# A nanobody against the Holliday junction resolvase RuvC

The nanobody covers a mostly helical surface on RuvC from Alphaproteobacteria, where two helices and an adjoining loop present aromatic and aliphatic side chains alongside lysines, arginines and asparagines. All structures and effects on binding described here come from computation, and none has been measured.

Target sequence: MLAIAPCTRGVAYACFEGPLSPVDWGLKRTKGKNKNVEGFKAVNALVERLQPDVIVLHEYALPGVRRSQRVRRLQHLIATYAHAQAIEVRRYTRRDIEKVFKKLGAATRYEIAQVIAGQVHAFGHRLPPPRKLWMTEDPRMTLFEAAALALTYFGERGLLPDEGP

Starting nanobody: QVQLQESGGGLVQAGGSLRLSCAASGSIDDFLSMDWDRQAPGKQRELVATIYVLDFTIYADSVKGRFTISRDNAKNTVYLQMNSLKPEDTAVYYCNADRDDENGVEVIYWGQGTQVTVSS

A model of the two together, with the target as the first chain:
Amino acid sequence: MLAIAPCTRGVAYACFEGPLSPVDWGLKRTKGKNKNVEGFKAVNALVERLQPDVIVLHEYALPGVRRSQRVRRLQHLIATYAHAQAIEVRRYTRRDIEKVFKKLGAATRYEIAQVIAGQVHAFGHRLPPPRKLWMTEDPRMTLFEAAALALTYFGERGLLPDEGP
Amino acid sequence: QVQLQESGGGLVQAGGSLRLSCAASGSIDDFLSMDWDRQAPGKQRELVATIYVLDFTIYADSVKGRFTISRDNAKNTVYLQMNSLKPEDTAVYYCNADRDDENGVEVIYWGQGTQVTVSS
């Protein structure tokens, strides 16, 4: 299972073989004027190396979801590519993610990242400090966006521990 | 600014083959996708085939197995190989290409079209 979260900085991803078993993760940075070409090339390389049976994406189709049109177009291309490769595609809204993590004791975006860092050993030391209201969000939070999609997939299937942190 | 020019259309008998070319006036390396569309008289324009960056392809069901889209980045050219042609394939065929500009805004370039006529 490969979770992919395109963002302004590039493509965040996390690959899991089981509910709490990450095998690869990171941020594939995109720069310059060809960000969607670079981002798609990064996704293609990940899929070729990792051979996922399912790709998990965020659902942006709902009204009021704010994402740049460029990021939306890249996510559409990733889904089109996955279908052409006969890879299952799963999409989750923010509410879907929140519903799963509420059962784990998390309500805020940062609390969700705390739960992930507490349950996924490889991510424990990667959690940035909480941001203050005047600060921009730490770029390391993009890993936790991809990880949240991954854990939502397993949580929906009843494969996550029911105990909170 | 990129200009697209189609060529290779013409008259062919049913069961025959044609190869369309779409030559770009500049590099095609930074295009996200390039398409062939077609429009028959009195009908709506329809997608025939798409080639994306890294050469993965999608086809309309009506042409799958008969048509092949490909490209040559060194020649800045996209091709449509059309085999086992049917009278229903008669249309004006258009090339188009999609990329983002430096601000991340989608830009679409259109060719002028080339006529394909398949006689029974």

Residues are numbered sequentially along each chain, not by an antibody scheme. Each trial mutates the baseline, the best nanobody so far.

## 1. G104→D + E106→D

With G104→D + E106→D in CDR3, the nanobody is predicted to bind more weakly. The new aspartates form salt bridges with target R70 and R73, respectively, but binder D100 gives up its bonds to target N36 and R73 for other contacts. That rearrangement may outweigh the gains.

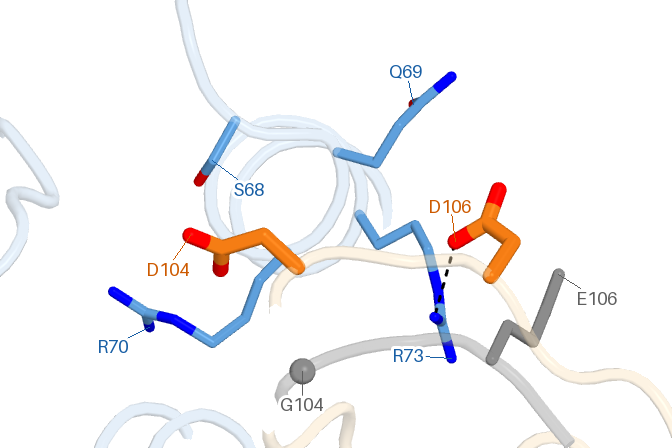
G104→D + E106→D near target S68, R70 and R73, with old side chains gray, new ones orange and target residues blue. Here and below, any dashes link polar atoms that lie close in one sampled model; the text follows the consensus of the predictions, so the two can differ.

## 2. F56→Y + I58→V

The CDR2 pair F56→Y + I58→V is predicted to impair binding severely. F56 originally lies against target F40, L77, T80, Y81 and A84, while I58 grazes T80. The mutant cannot be placed reliably, so a poor fit for the added hydroxyl remains conjecture.

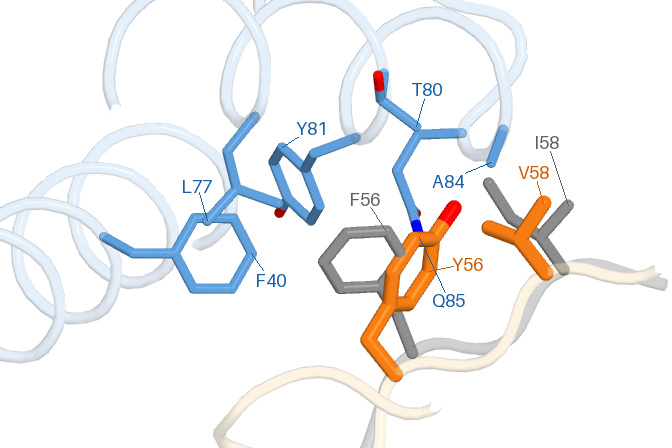
F56→Y + I58→V with target F40, L77, T80, Y81 and A84.

## 3. D100→N

D100→N in CDR3 is computed to be unfavorable. The amide keeps the hydrogen bond to target N36 and touches R70, but loses the salt bridge to R73. Since the shape hardly changes, the charge probably matters.

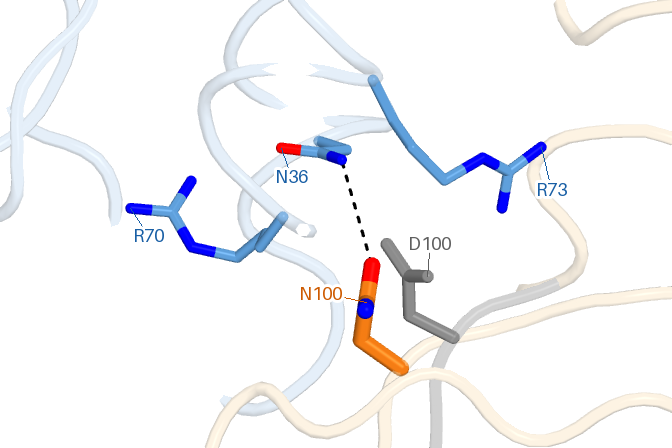
D100→N beside target N36, R70 and R73.

## 4. V53→P

V53→P in CDR2 is predicted to improve binding and enters the baseline. Valine contacts target F40, whereas proline reaches V37 as well. Its ring may fit this nonpolar surface better while stiffening the loop.

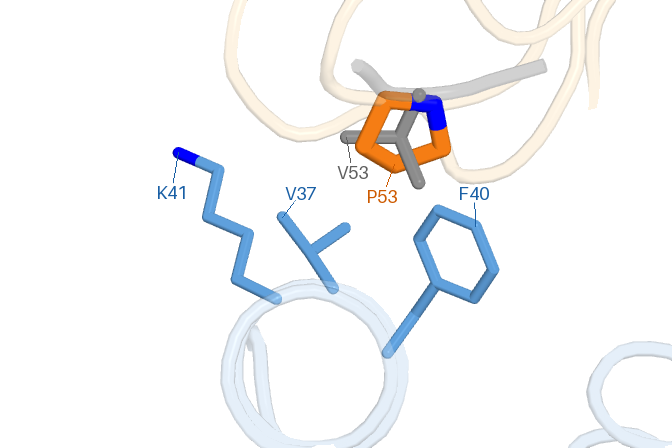
V53→P beside target V37, F40 and K41.

## 5. R99→Q + G104→D

The CDR3 mutant R99→Q + G104→D is predicted to bind more tightly, and both mutations are kept. D104 retains glycine's backbone hydrogen bond to target R73 and adds salt bridges to K35 and R70, while binder D30 gains a hydrogen bond to target N34. Position 99 has no lasting contact before or after. The bridges are a plausible cause, but trial 1 also included D104, so context appears to matter.

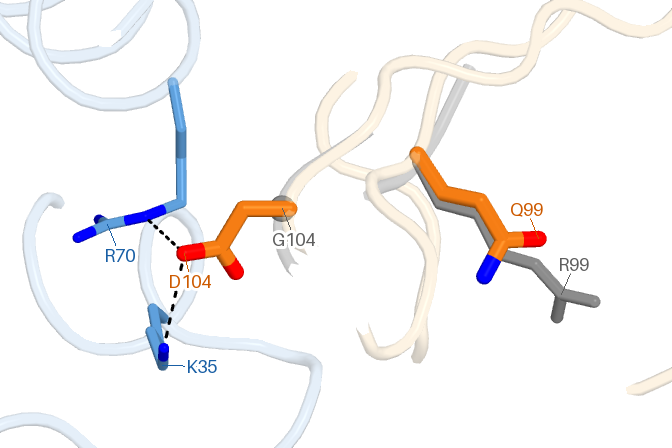
R99→Q + G104→D with target K35 and R70.

## 6. F56→L + D104→G

F56→L + D104→G makes the nanobody much less likely to bind, by the model. Leucine retains only target Y81 from the ring's broad footprint, and glycine forfeits the bridges to target K35 and R70. The costs of these losses cannot be separated.

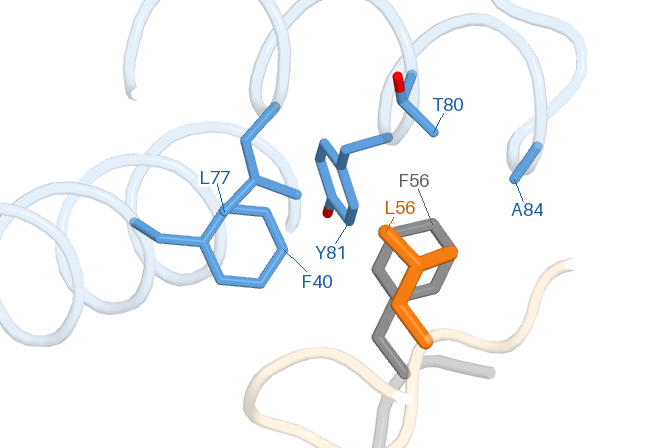
F56→L among target F40, L77, T80, Y81 and A84.

## 7. I58→R + D100→S + V105→A

The mutant I58→R + D100→S + V105→A is predicted to bind worse. R58 still rests on target T80, and A105 loses only a faint contact with R73. Serine gives up D100's bonds to target N36 and R73. In light of trial 3, this is the likeliest cause, even though binder D98 now pairs with that arginine.

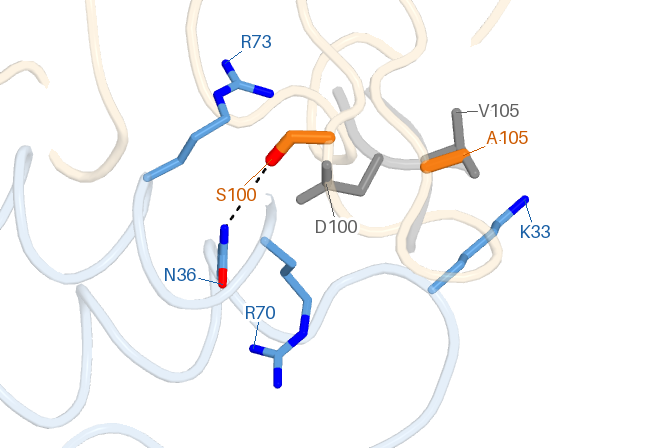
D100→S + V105→A near target K33, N36, R70 and R73.

## 8. D30→G

D30→G in CDR1 leaves predicted binding about the same and is not adopted. The hydrogen bond to target N34 disappears, suggesting that this loop contact contributes little.

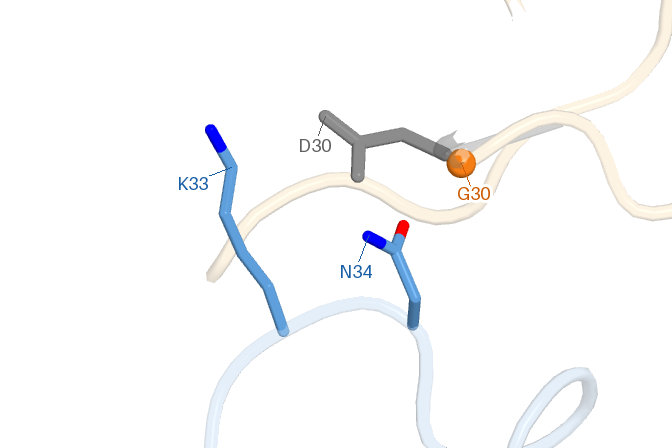
D30→G beside target K33 and N34.

## 9. L54→G

L54→G in CDR2 is predicted to impair binding. Leucine lies against target K41 and N44, while glycine only skims N44. A new backbone hydrogen bond from binder P53 to that asparagine apparently cannot replace the lost packing.

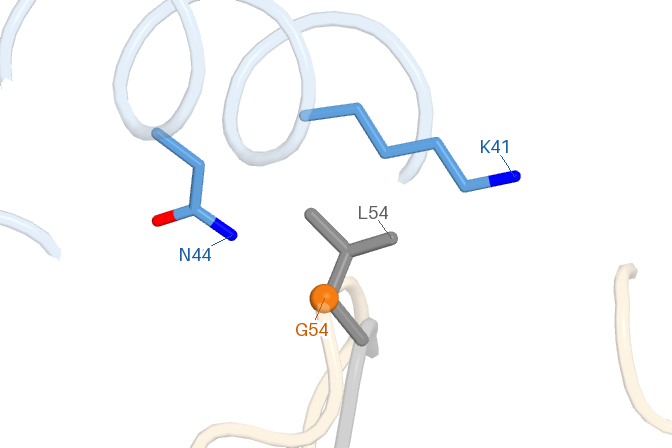
L54→G beside target K41 and N44.

## 10. Y52→T + D104→G

Y52→T + D104→G is computed to be strongly unfavorable. It removes both the CDR2 ring that covers target L77 and the carboxylate that pairs with target K35 and R70. The model finds no dependable binding arrangement, and neither mutation can be singled out.

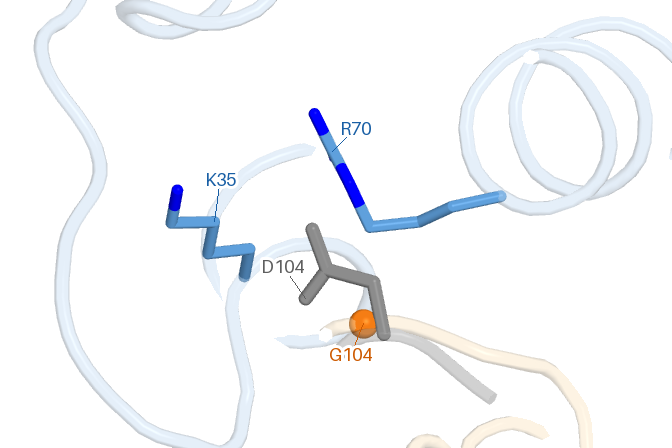
D104→G with target K35 and R70.

## 11. D104→R

With D104→R alone, the nanobody is predicted to bind far more weakly. The bridges to target K35 and R70 vanish, arginine finds no stable partner, and binder D100 loses its hydrogen bond to target N36. This basic patch probably repels a positive side chain.

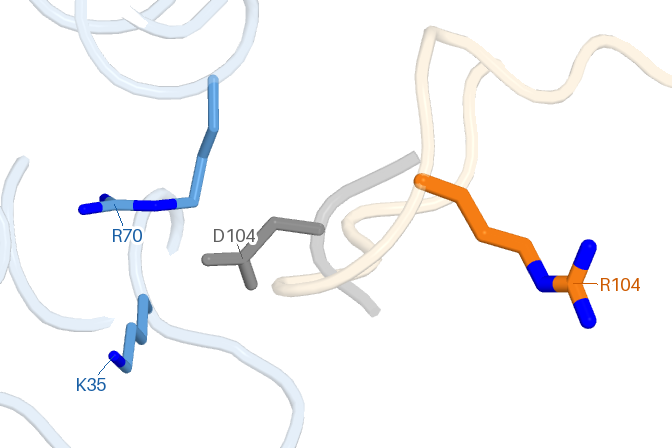
D104→R with target K35 and R70.

## 12. F31→I

The CDR1 mutant F31→I is predicted to bind worse. Either side chain only brushes target V37, and binder D30 gains a contact with target K33. The contacts do not explain the result.

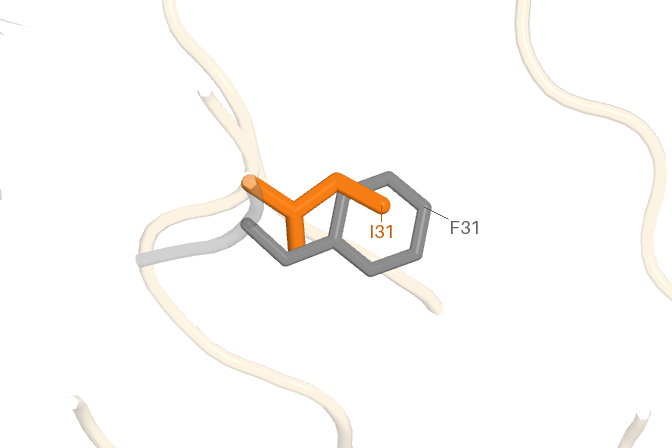
F31→I, with no target residue near enough to draw.

## 13. D29→E + L54→V + E106→R

Together, D29→E + L54→V + E106→R are predicted to improve binding, and all three join the baseline. Position 29 still just grazes target V37, and valine keeps target N44 but releases K41. R106 stays against target R73, replacing a salt bridge with neighboring like charges. These contacts do not account for the gain, and no single mutation can claim it.

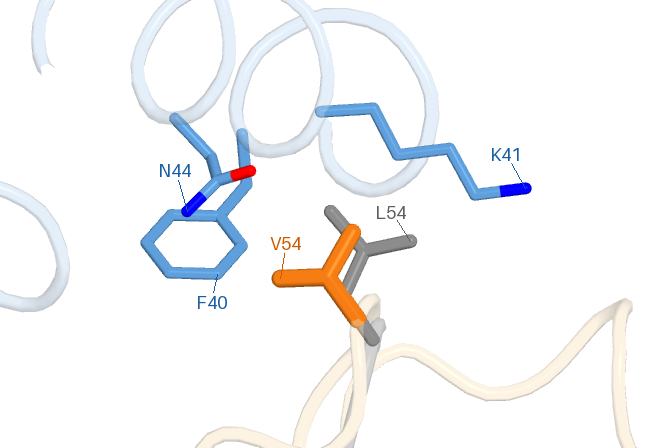
L54→V near target F40, K41 and N44.

## 14. E29→D + D104→R

E29→D + D104→R leaves the nanobody less likely to bind, by the model. Position 29 remains peripheral, while arginine again loses the bridges to target K35 and R70. Binder E102 now pairs with that lysine, perhaps explaining why the penalty is smaller than in trial 11.

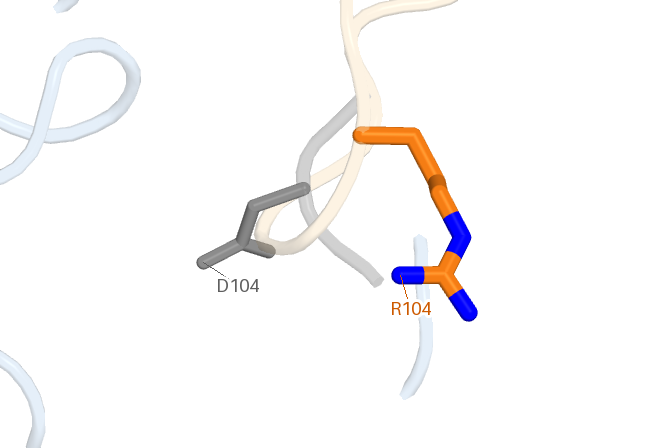
D104→R with the old binder laid onto the new pose and no target residue near enough to draw.

## 15. D104→E

D104→E is computed to be roughly neutral, so aspartate stays. Glutamate preserves the bridges to target K35 and R70 and adds a backbone hydrogen bond to R73. Charge seems to matter more here than length.

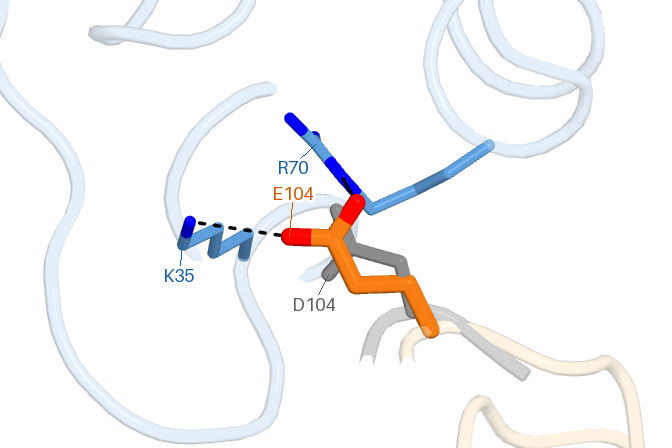
D104→E beside target K35 and R70.

## 16. L32→I

L32→I in CDR1 makes little difference to predicted binding, and leucine remains. Both isomers contact target N36, V37 and L77, suggesting that either branching pattern fits.

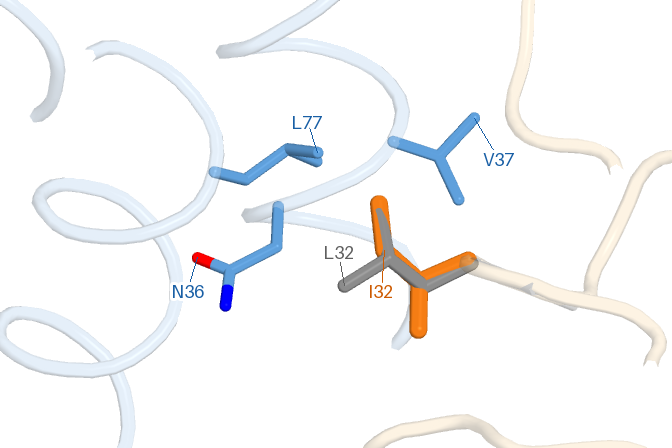
L32→I among target N36, V37 and L77.

## What the target asks of a binder

The best design comes from trial 13 and carries D29→E + V53→P + L54→V + R99→Q + G104→D + E106→R. It is predicted to bind far better than the starting nanobody, with a confidently modelled interface.

Final sequence: QVQLQESGGGLVQAGGSLRLSCAASGSIEDFLSMDWDRQAPGKQRELVATIYPVDFTIYADSVKGRFTISRDNAKNTVYLQMNSLKPEDTAVYYCNADQDDENDVRVIYWGQGTQVTVSS

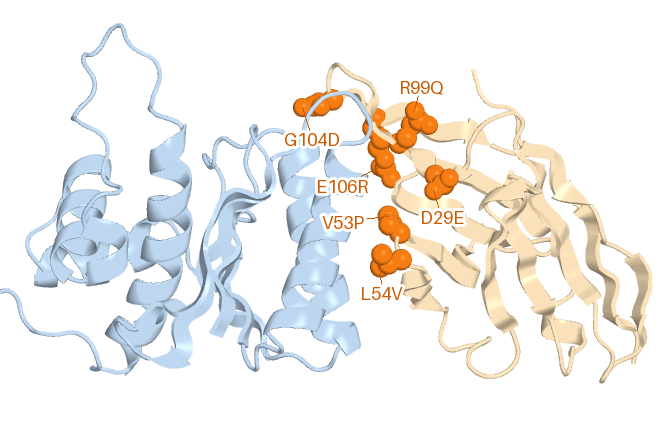
The final complex, with the target pale blue, the binder pale orange and side chains that differ from the start as orange spheres.

The predictions favor nonpolar packing on the target's helices. Binder F56 spans target F40, L77, T80, Y81 and A84, supported by binder Y52, a proline at 53, leucine or isoleucine at 32, and an aliphatic side chain at 54.

They also favor well-placed acids in CDR3: aspartate at binder position 100 for target N36 and R73, and aspartate or glutamate at 104 for target K35 and R70. Acids are not needed everywhere, since binder D30 appears dispensable and the best design has arginine at 106.

The model disfavors neutralizing binder position 100, making 104 positive, reducing 54 to glycine and putting isoleucine at 31. Replacing binder Y52 or F56 also looks risky, although each is tested only alongside another mutation.